Designing a minibinder against Corynebacterium jeikeium dUTPase

The surface this binder covers on Corynebacterium jeikeium deoxyuridine 5'-triphosphate nucleotidohydrolase (dUTPase) spans a short helix, neighboring strands and a loop bearing leucine, proline and acidic residues. The binder has 88 residues and three helices. All structures here are predicted, and every binding outcome is computed from them rather than measured.

Target sequence: MTLKRNGNDAPLRIVRLDKELPLPRRAHPTDAGIDLYTAQDVTIAPGCRELVGTGIAIALPVGTVGLVHPRSGLALKKGLSIVNAPGTIDADYRGEIKVCLINLDPEEPIELARGERIAQLLVQEVSLCDVEEVNSVEELGVTVRGESGYGSTGV

Starting binder: SMEEVEWSRKILKRFERRFNKVVNAFKAGKISRREARRLLRHLRGLAQQWRQVIIEAVQAENTEDWRQILAGTNEVLRKINAALEEYS

A model of the two together, with the target as the first chain:
């Protein structure tokens, strides 16, 4: 039996823990992210955080990671973002996906209705390489870039 | 979009207003130094996340409007950090 090498070929398996919510999907077939919905009505006071459930759990293929990203349009229209984005979902996590939402608007609340889109889930391949310590920068090898990766400053 | 730029300018003004309210309340003796620091640290966290949103907007469409909003956001953060150092 030939072992599959990565999860890019395998479907993302999803269970709706909340059967009344729509099945998460890409809004357009070529979108990188799958929409996630809030399982609850929530009001997020100015500058505050709220943890909400999405009503789903997933099984990621081995060798992949789930990344929960804000939706850029919601940030620029409502001030809605996610604490410590992107959120990382390991391949063996089977609990409900929860999202810690933050209201970046220091003055106005955000009102969300159950079933509203709040985030997007990206599935990416990830290396599970072993960690090997070396004793010096010279053991990392010499490159044209060298140590100058910090040369960019400002915007 | 122009609507996103205009809304973002409003948000920047709200950050500026909130910063000024905290500093003025402290100067007027209405809040303690400890409370002023707490409020400013919270505002800084929000502004730092907001700055990342604006950086992404600049990366997607590097317009003068977005660059100006980013510059204003950086200035608010500079002011917050300076006040936090002063109140330490």
């Amino acid at each position: 039996m030939t072992l599959k090498r990565n999860g890019n070929d395998a479907p993302l398996r999803i269970v709706r823990l909340d059967k009344e919510l729509p099945l998460p999907r890409r809004a357009h077939p070529t979108d990188a992210g799958i929409d996630l919905y809030t399982a609850q009505d929530v009001t997020i006071a100015p500058g505050c955080r709220e943890l909400v459930g999405t009503g789903i759990a997933i099984a990621l293929p081995v060798g992949t990671v789930g990344l929960v990203h804000p939706r850029s349009g919601l940030a620029l229209k409502k001030g809605l973002s996610i604490v410590n984005a992107p959120g990382t979902i390991d391949a063996d996590y089977r609990g409900e996906i929860k999202v810690c939402l933050i209201n970046l608007d220091p003055e106005e609340p955000i009102e969300l209705a159950r079933g509203e889109r709040i985030a997007q889930l990206l599935v990416q391949e990830v290396s599970l390489c072993d960690v090997e310590e070396v004793n010096s920068v010279e053991e990392l090898g010499v490159t044209v870039r060298g140590e100058s990766g910090y040369g960019s400053t400002g915007v | 979009s122009m609507e996103e730029v205009e809304w973002s300018r409003k948000i920047l003004k709200r950050f500026e207003r909130r910063f000024n309210k905290v500093v003025n309340a402290f100067k007027a003796g209405k809040i303690s130094r400890r409370e002023a620091r707490r409020l400013l640290r919270h505002l800084r966290g929000l502004a730092q996340q907001w700055r990342q949103v604006i950086i992404e907007a600049v990366q997607a469409e590097n317009t003068e409007d977005w660059r100006q909003i980013l510059a204003g956001t950086n200035e608010v953060l500079r002011k917050i950090n300076a006040a936090l150092e002063e109140y330490s």

At the start, binder helix 1 runs from target L76 to the loop at D105, P106 and E107. Helix 2 lies against target G47, A75, L76, I102 and L104, and helix 3 reaches L76. Each variant is built on the running best and compared with it.

1. I'm tempted to drop F15H, R18H and W50F from the panel. Would that mean missing a better predicted binder? Result: Yes, predicted binding is slightly better, and this variant becomes the running best. Binder H15 keeps phenylalanine's contact with target P106 and adds a hydrogen bond to the L104 backbone. Binder H18 reaches target P106 and E107, where arginine had no steady contact, and binder K21 gains a salt bridge to E107. The smaller F50 only grazes target L104. A closer fit around the loop may explain the gain, but no mutation is isolated.

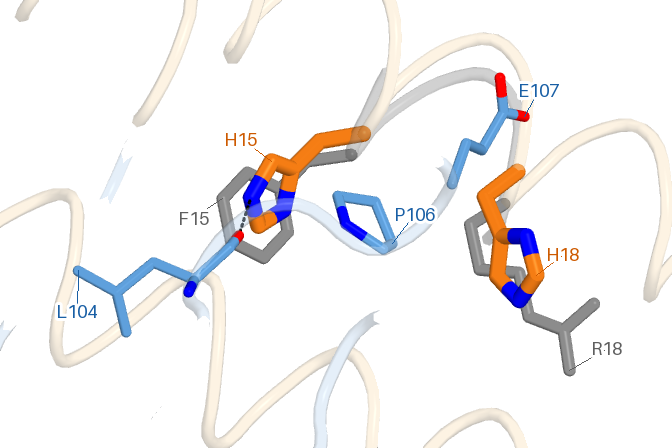
F15H and R18H beside target L104, P106 and E107, with old side chains gray, new ones orange and target residues blue. Each close-up shows one of several predicted models, with close polar atoms joined by dashes; the text goes by what most predictions agree on, which may be fewer bonds.

2. How would I55N and A57M change the binder's engagement with the target? Result: They weaken predicted engagement and are set aside. Binder M57 reaches target L76, which alanine did not, while position 55 has no steady contact either way. Asparagine's poor helix-forming tendency or crowding by methionine could outweigh the added contact.

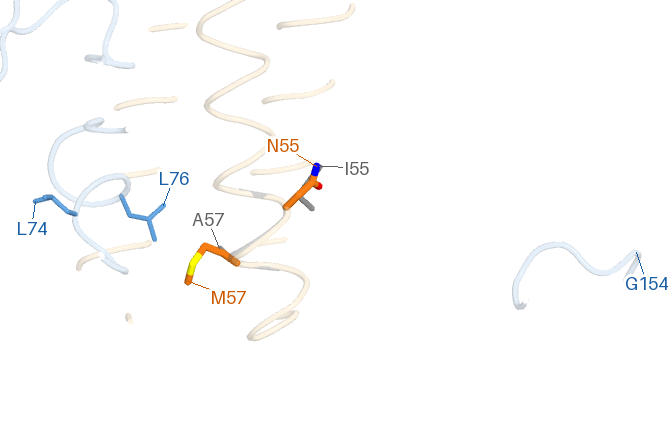
A57M and I55N with target L74, L76 and G154.

3. I only have budget for variants predicted to improve binding. Does Q49M with N74S and E86K qualify? Result: It doesn't; computed binding is flat, so the running best stands. Binder M49 adds target I102 to glutamine's contact with L104, while binder positions 74 and 86 stay off the interface. Elsewhere, binder W7 gains contacts on the target helix as R14 and H18 lose some on the loop, possibly an even trade.

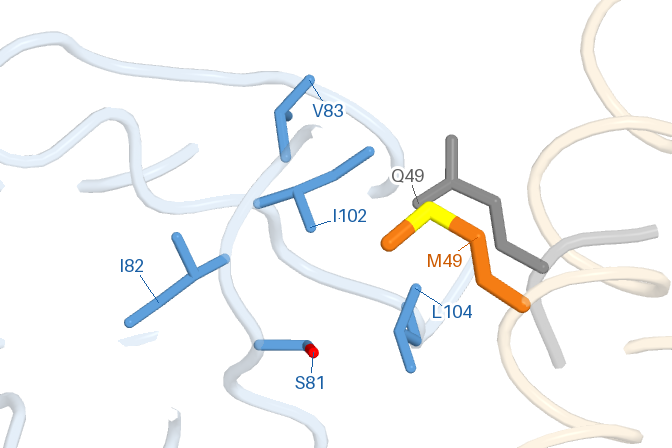
Q49M with target S81, I82, V83, I102 and L104.

4. Would dropping the variant with H15I, F50K and I55N mean missing a better predicted binder? Result: No, drop it; predicted binding declines sharply. The binder can no longer be placed reliably, so its new contacts are unknown. Isoleucine cannot supply histidine's side-chain hydrogen bond, and lysine puts a charge where binder F50 bordered the nonpolar target L104. Any of the three mutations could contribute.

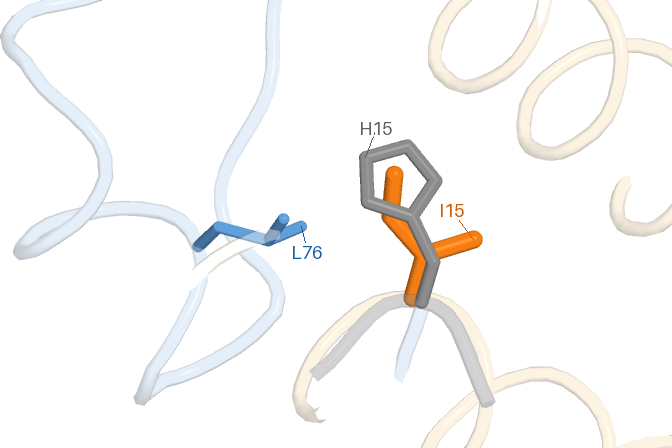
H15I with target L76, the old binder laid onto the new pose.

5. What would Q49M and I54L do to engagement? Result: They strengthen predicted engagement, and both are carried forward. Binder M49 again spreads from target L104 to I102, a nonpolar pair suited to methionine. Binder L54 just brushes target L76, where isoleucine had no steady contact. Since Q49M brought no gain with different partners in variant 3, I54L may help by adjusting helix packing, though it is never tested alone.

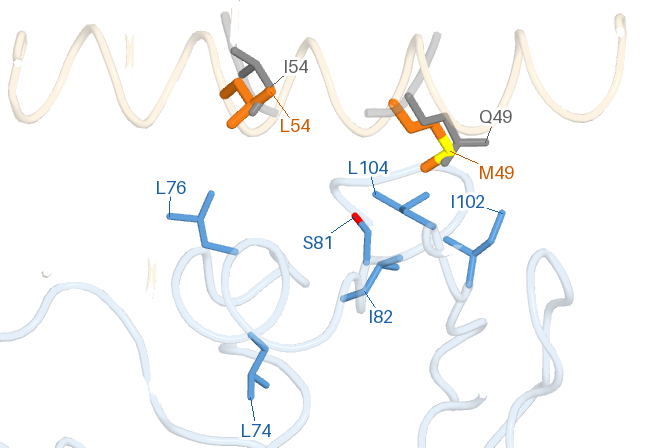
Q49M and I54L with target L74, L76, S81, I82, I102 and L104.

6. My budget covers only predicted improvements. Does I11Q with W66V qualify? Result: It doesn't; modelled binding falls steeply, and the running best stands. Binder I11 sits loosely between the target's helix and loop, whereas the polar Q11 rests on target D105. Shrinking binder W66 to valine removes its contact with target L76, and binder S8 and A57 lose their hold on L76 too. Uncovering this leucine is a plausible cause, although I11Q may share the blame.

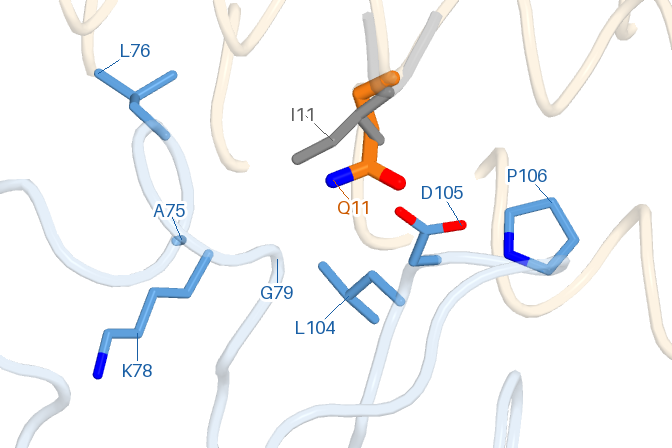
I11Q with target A75, L76, K78, G79, L104, D105 and P106.

7. I'm tempted to drop W7G with T73I. Would I miss a better predicted binder? Result: Yes, keep it; it is predicted to bind better and becomes the running best. Binder W7 leaned on target K77, while glycine only skims L76 and K77, and binder I11 now meets target K78. Binder position 73 makes no steady contact before or after. Removing the bulky ring may let helix 1 settle, or isoleucine may stabilize helix 3; the contacts do not decide.

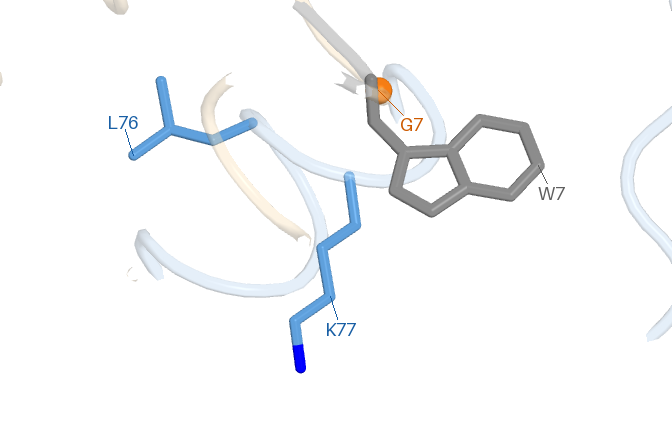
W7G with target L76 and K77.

8. How would H18M and K21P change engagement? Result: They weaken predicted engagement and are not kept. Binder M18 still lies against target P106 and E107 but lacks histidine's hydrogen bonds to E107. Proline removes binder K21's salt bridge to that glutamate, and binder L43 loses target P106. Both the lost polar contacts and proline's tendency to disrupt helices could matter.

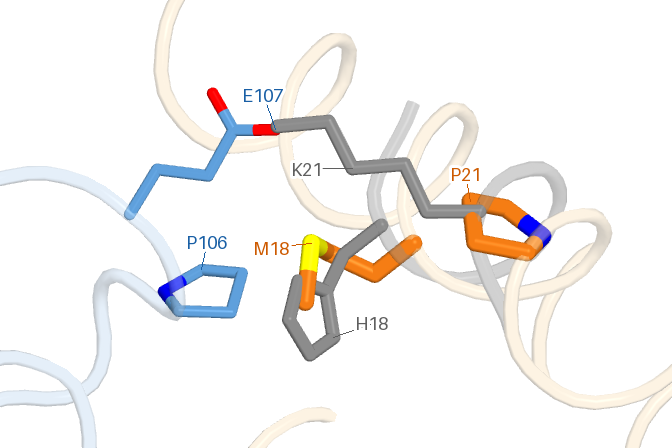
H18M and K21P with target P106 and E107.

9. Does E4L with V53I earn a place in a budget reserved for predicted gains? Result: It doesn't; expected binding is flat. Binder L4 keeps target G73 and L76 but gives up K77, which binder E3 picks up. Binder I53 covers target A75 and L76 as valine did, suggesting that the extra carbon fits but adds little.

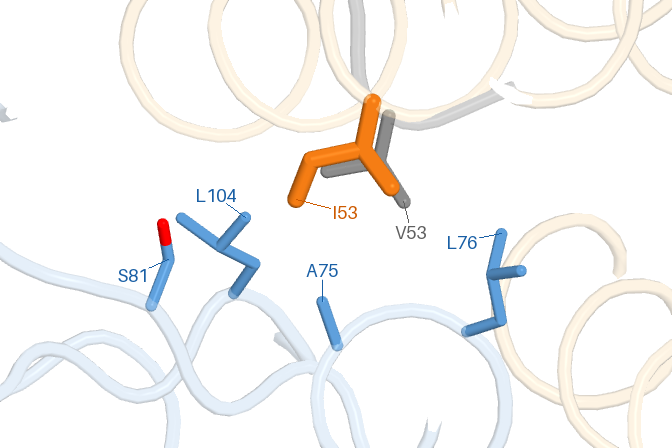
V53I with target A75, L76, S81 and L104.

10. If I cut the variant with S8A, R34K and M49R, do I miss a better predicted binder? Result: No, it is predicted to bind about the same and is left out. Binder A8 loses serine's side-chain hydrogen bond to target L76 but keeps the one between their backbones. Binder R49 retains target L104 and trades I102 for packing and a backbone hydrogen bond at V83, which may compensate. Binder position 34 stays off the interface.

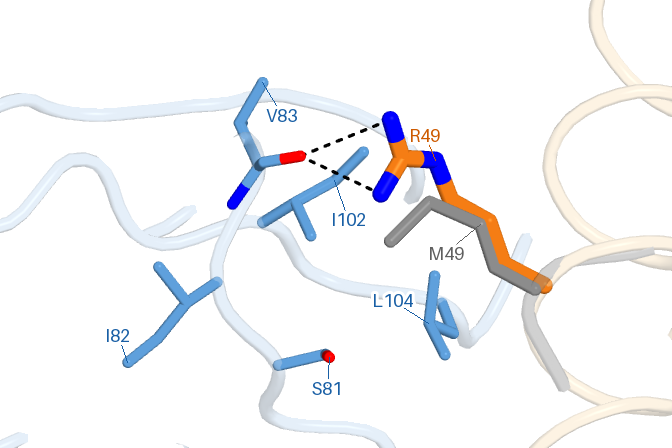
M49R with target S81, I82, V83, I102 and L104.

11. How would H15F, A28G and E64R affect engagement? Result: They leave predicted engagement essentially unchanged, so the running best stands. Restoring binder F15 preserves contact with target P106 but removes the hydrogen bond to the L104 backbone. The other two positions have no steady target contact. Covering the proline therefore seems sufficient at binder position 15.

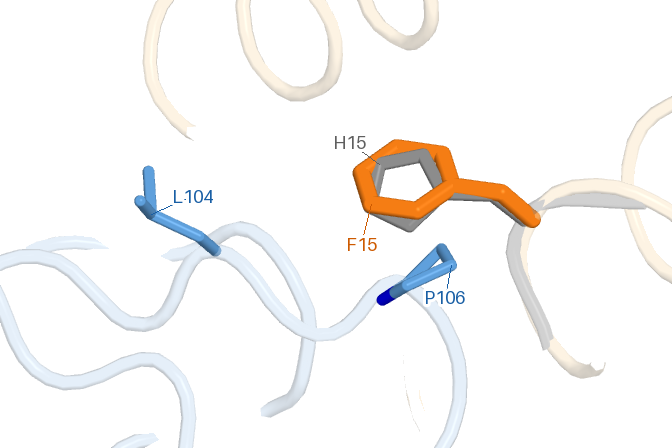
H15F with target L104 and P106.

12. I can only fund predicted improvements. Does R17K with H42Y qualify? Result: It doesn't; computed binding stays level. Binder K17 loses arginine's salt bridge and hardly reaches target E107, suggesting that this bridge is dispensable. Binder Y42 reproduces histidine's packing and hydrogen bond at the target G47 backbone, so either polar ring appears to serve.

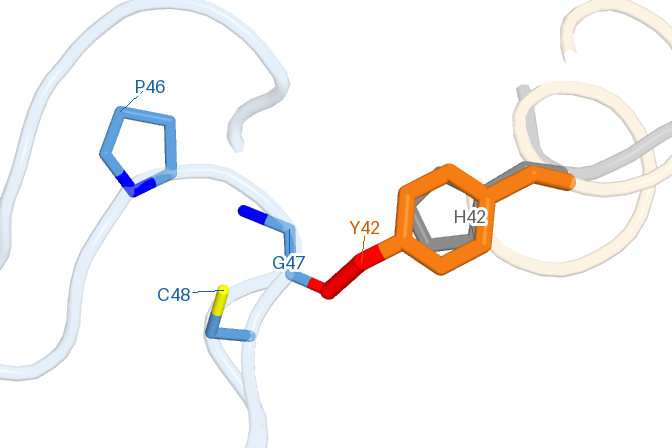
H42Y with target P46, G47 and C48.

13. I'm inclined to drop E4W with G7E. Would a better predicted binder slip away? Result: No, modelled binding is about the same, and neither is kept. Binder W4 touches target G73, L76 and K77 just as glutamate did. Binder E7 rests against target K77 more fully than glycine, without a salt bridge. Glycine is apparently not essential here.

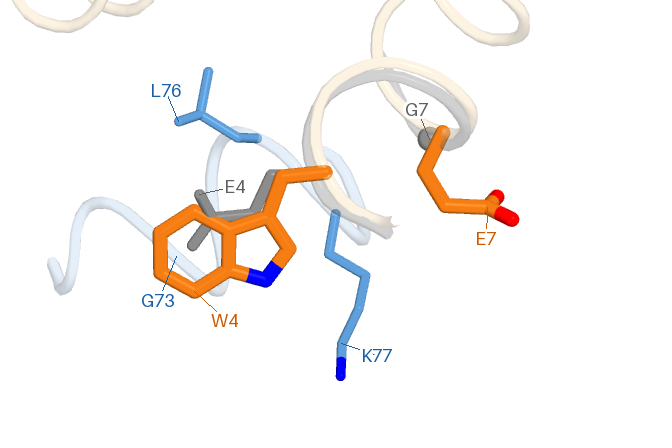
E4W and G7E with target G73, L76 and K77.

14. How would R14T and H18M change engagement? Result: They greatly weaken predicted engagement and are discarded. In the running best, binder R14 forms a salt bridge with target D105 and lies along P106, E107 and E108, while binder H18 hydrogen-bonds to E107. The variant has no dependable placement. Since H18M left the binder in place in variant 8, losing the long, positive arginine is the likelier cause, perhaps compounded by H18M.

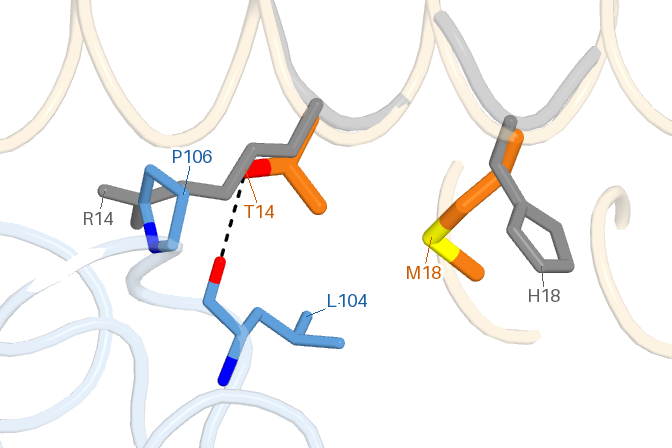
R14T and H18M with target L104 and P106, the old binder laid onto the new pose.

15. With budget only for predicted gains, should I include E4T with H15L? Result: No; computed binding is flat. The shorter binder T4 keeps only target L76, and binder L15 covers target P106 without histidine's hydrogen bond. Binder H18 loses packing and a hydrogen bond at target E107, and binder K21 loses its salt bridge there, so those contacts seem less than essential.

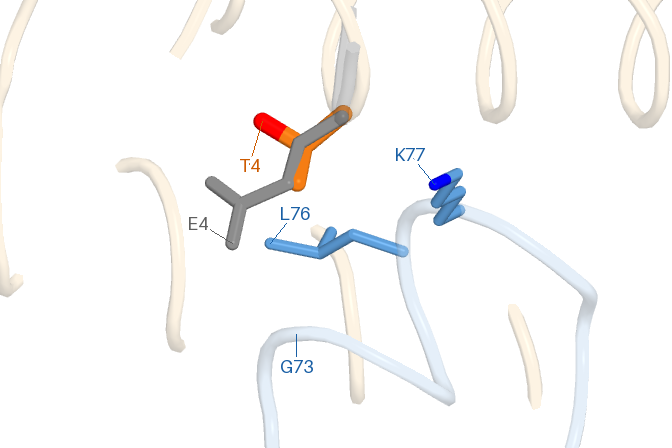
E4T with target G73, L76 and K77.

The overall best is variant 7, carrying W7G, F15H, R18H, Q49M, W50F, I54L and T73I. It is predicted to bind far better than the start, with a confidently modelled interface.

Final binder: SMEEVEGSRKILKRHERHFNKVVNAFKAGKISRREARRLLRHLRGLAQMFRQVLIEAVQAENTEDWRQILAGINEVLRKINAALEEYS

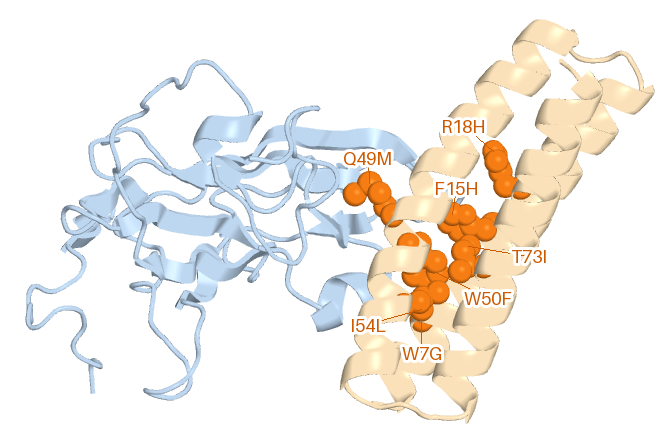
The final complex, with the target pale blue, the binder pale orange and side chains that differ from the start as orange spheres.

The predictions favor a binder that meets the target's acidic loop with positive and hydrogen-bonding side chains. Binder R14 against target D105 appears central, supported by H18, R17 and K21 around target E107, where individual contacts can be spared. They also favor nonpolar cover: binder V53, A57 and W66 over target L76, binder L43, L46 and F50 over target L104 and P106, and binder I11 between the two patches.

Binder position 15 accepts histidine, phenylalanine or leucine against target P106, position 42 accepts histidine or tyrosine, and position 49 accepts a long chain such as methionine or arginine. Position 4 is permissive, and position 7 needs no large ring. The changes to avoid, all seen only in combinations, are shortening R14 or W66, putting proline into helix 1, and placing polar or charged side chains at binder positions 11, 50 and 55.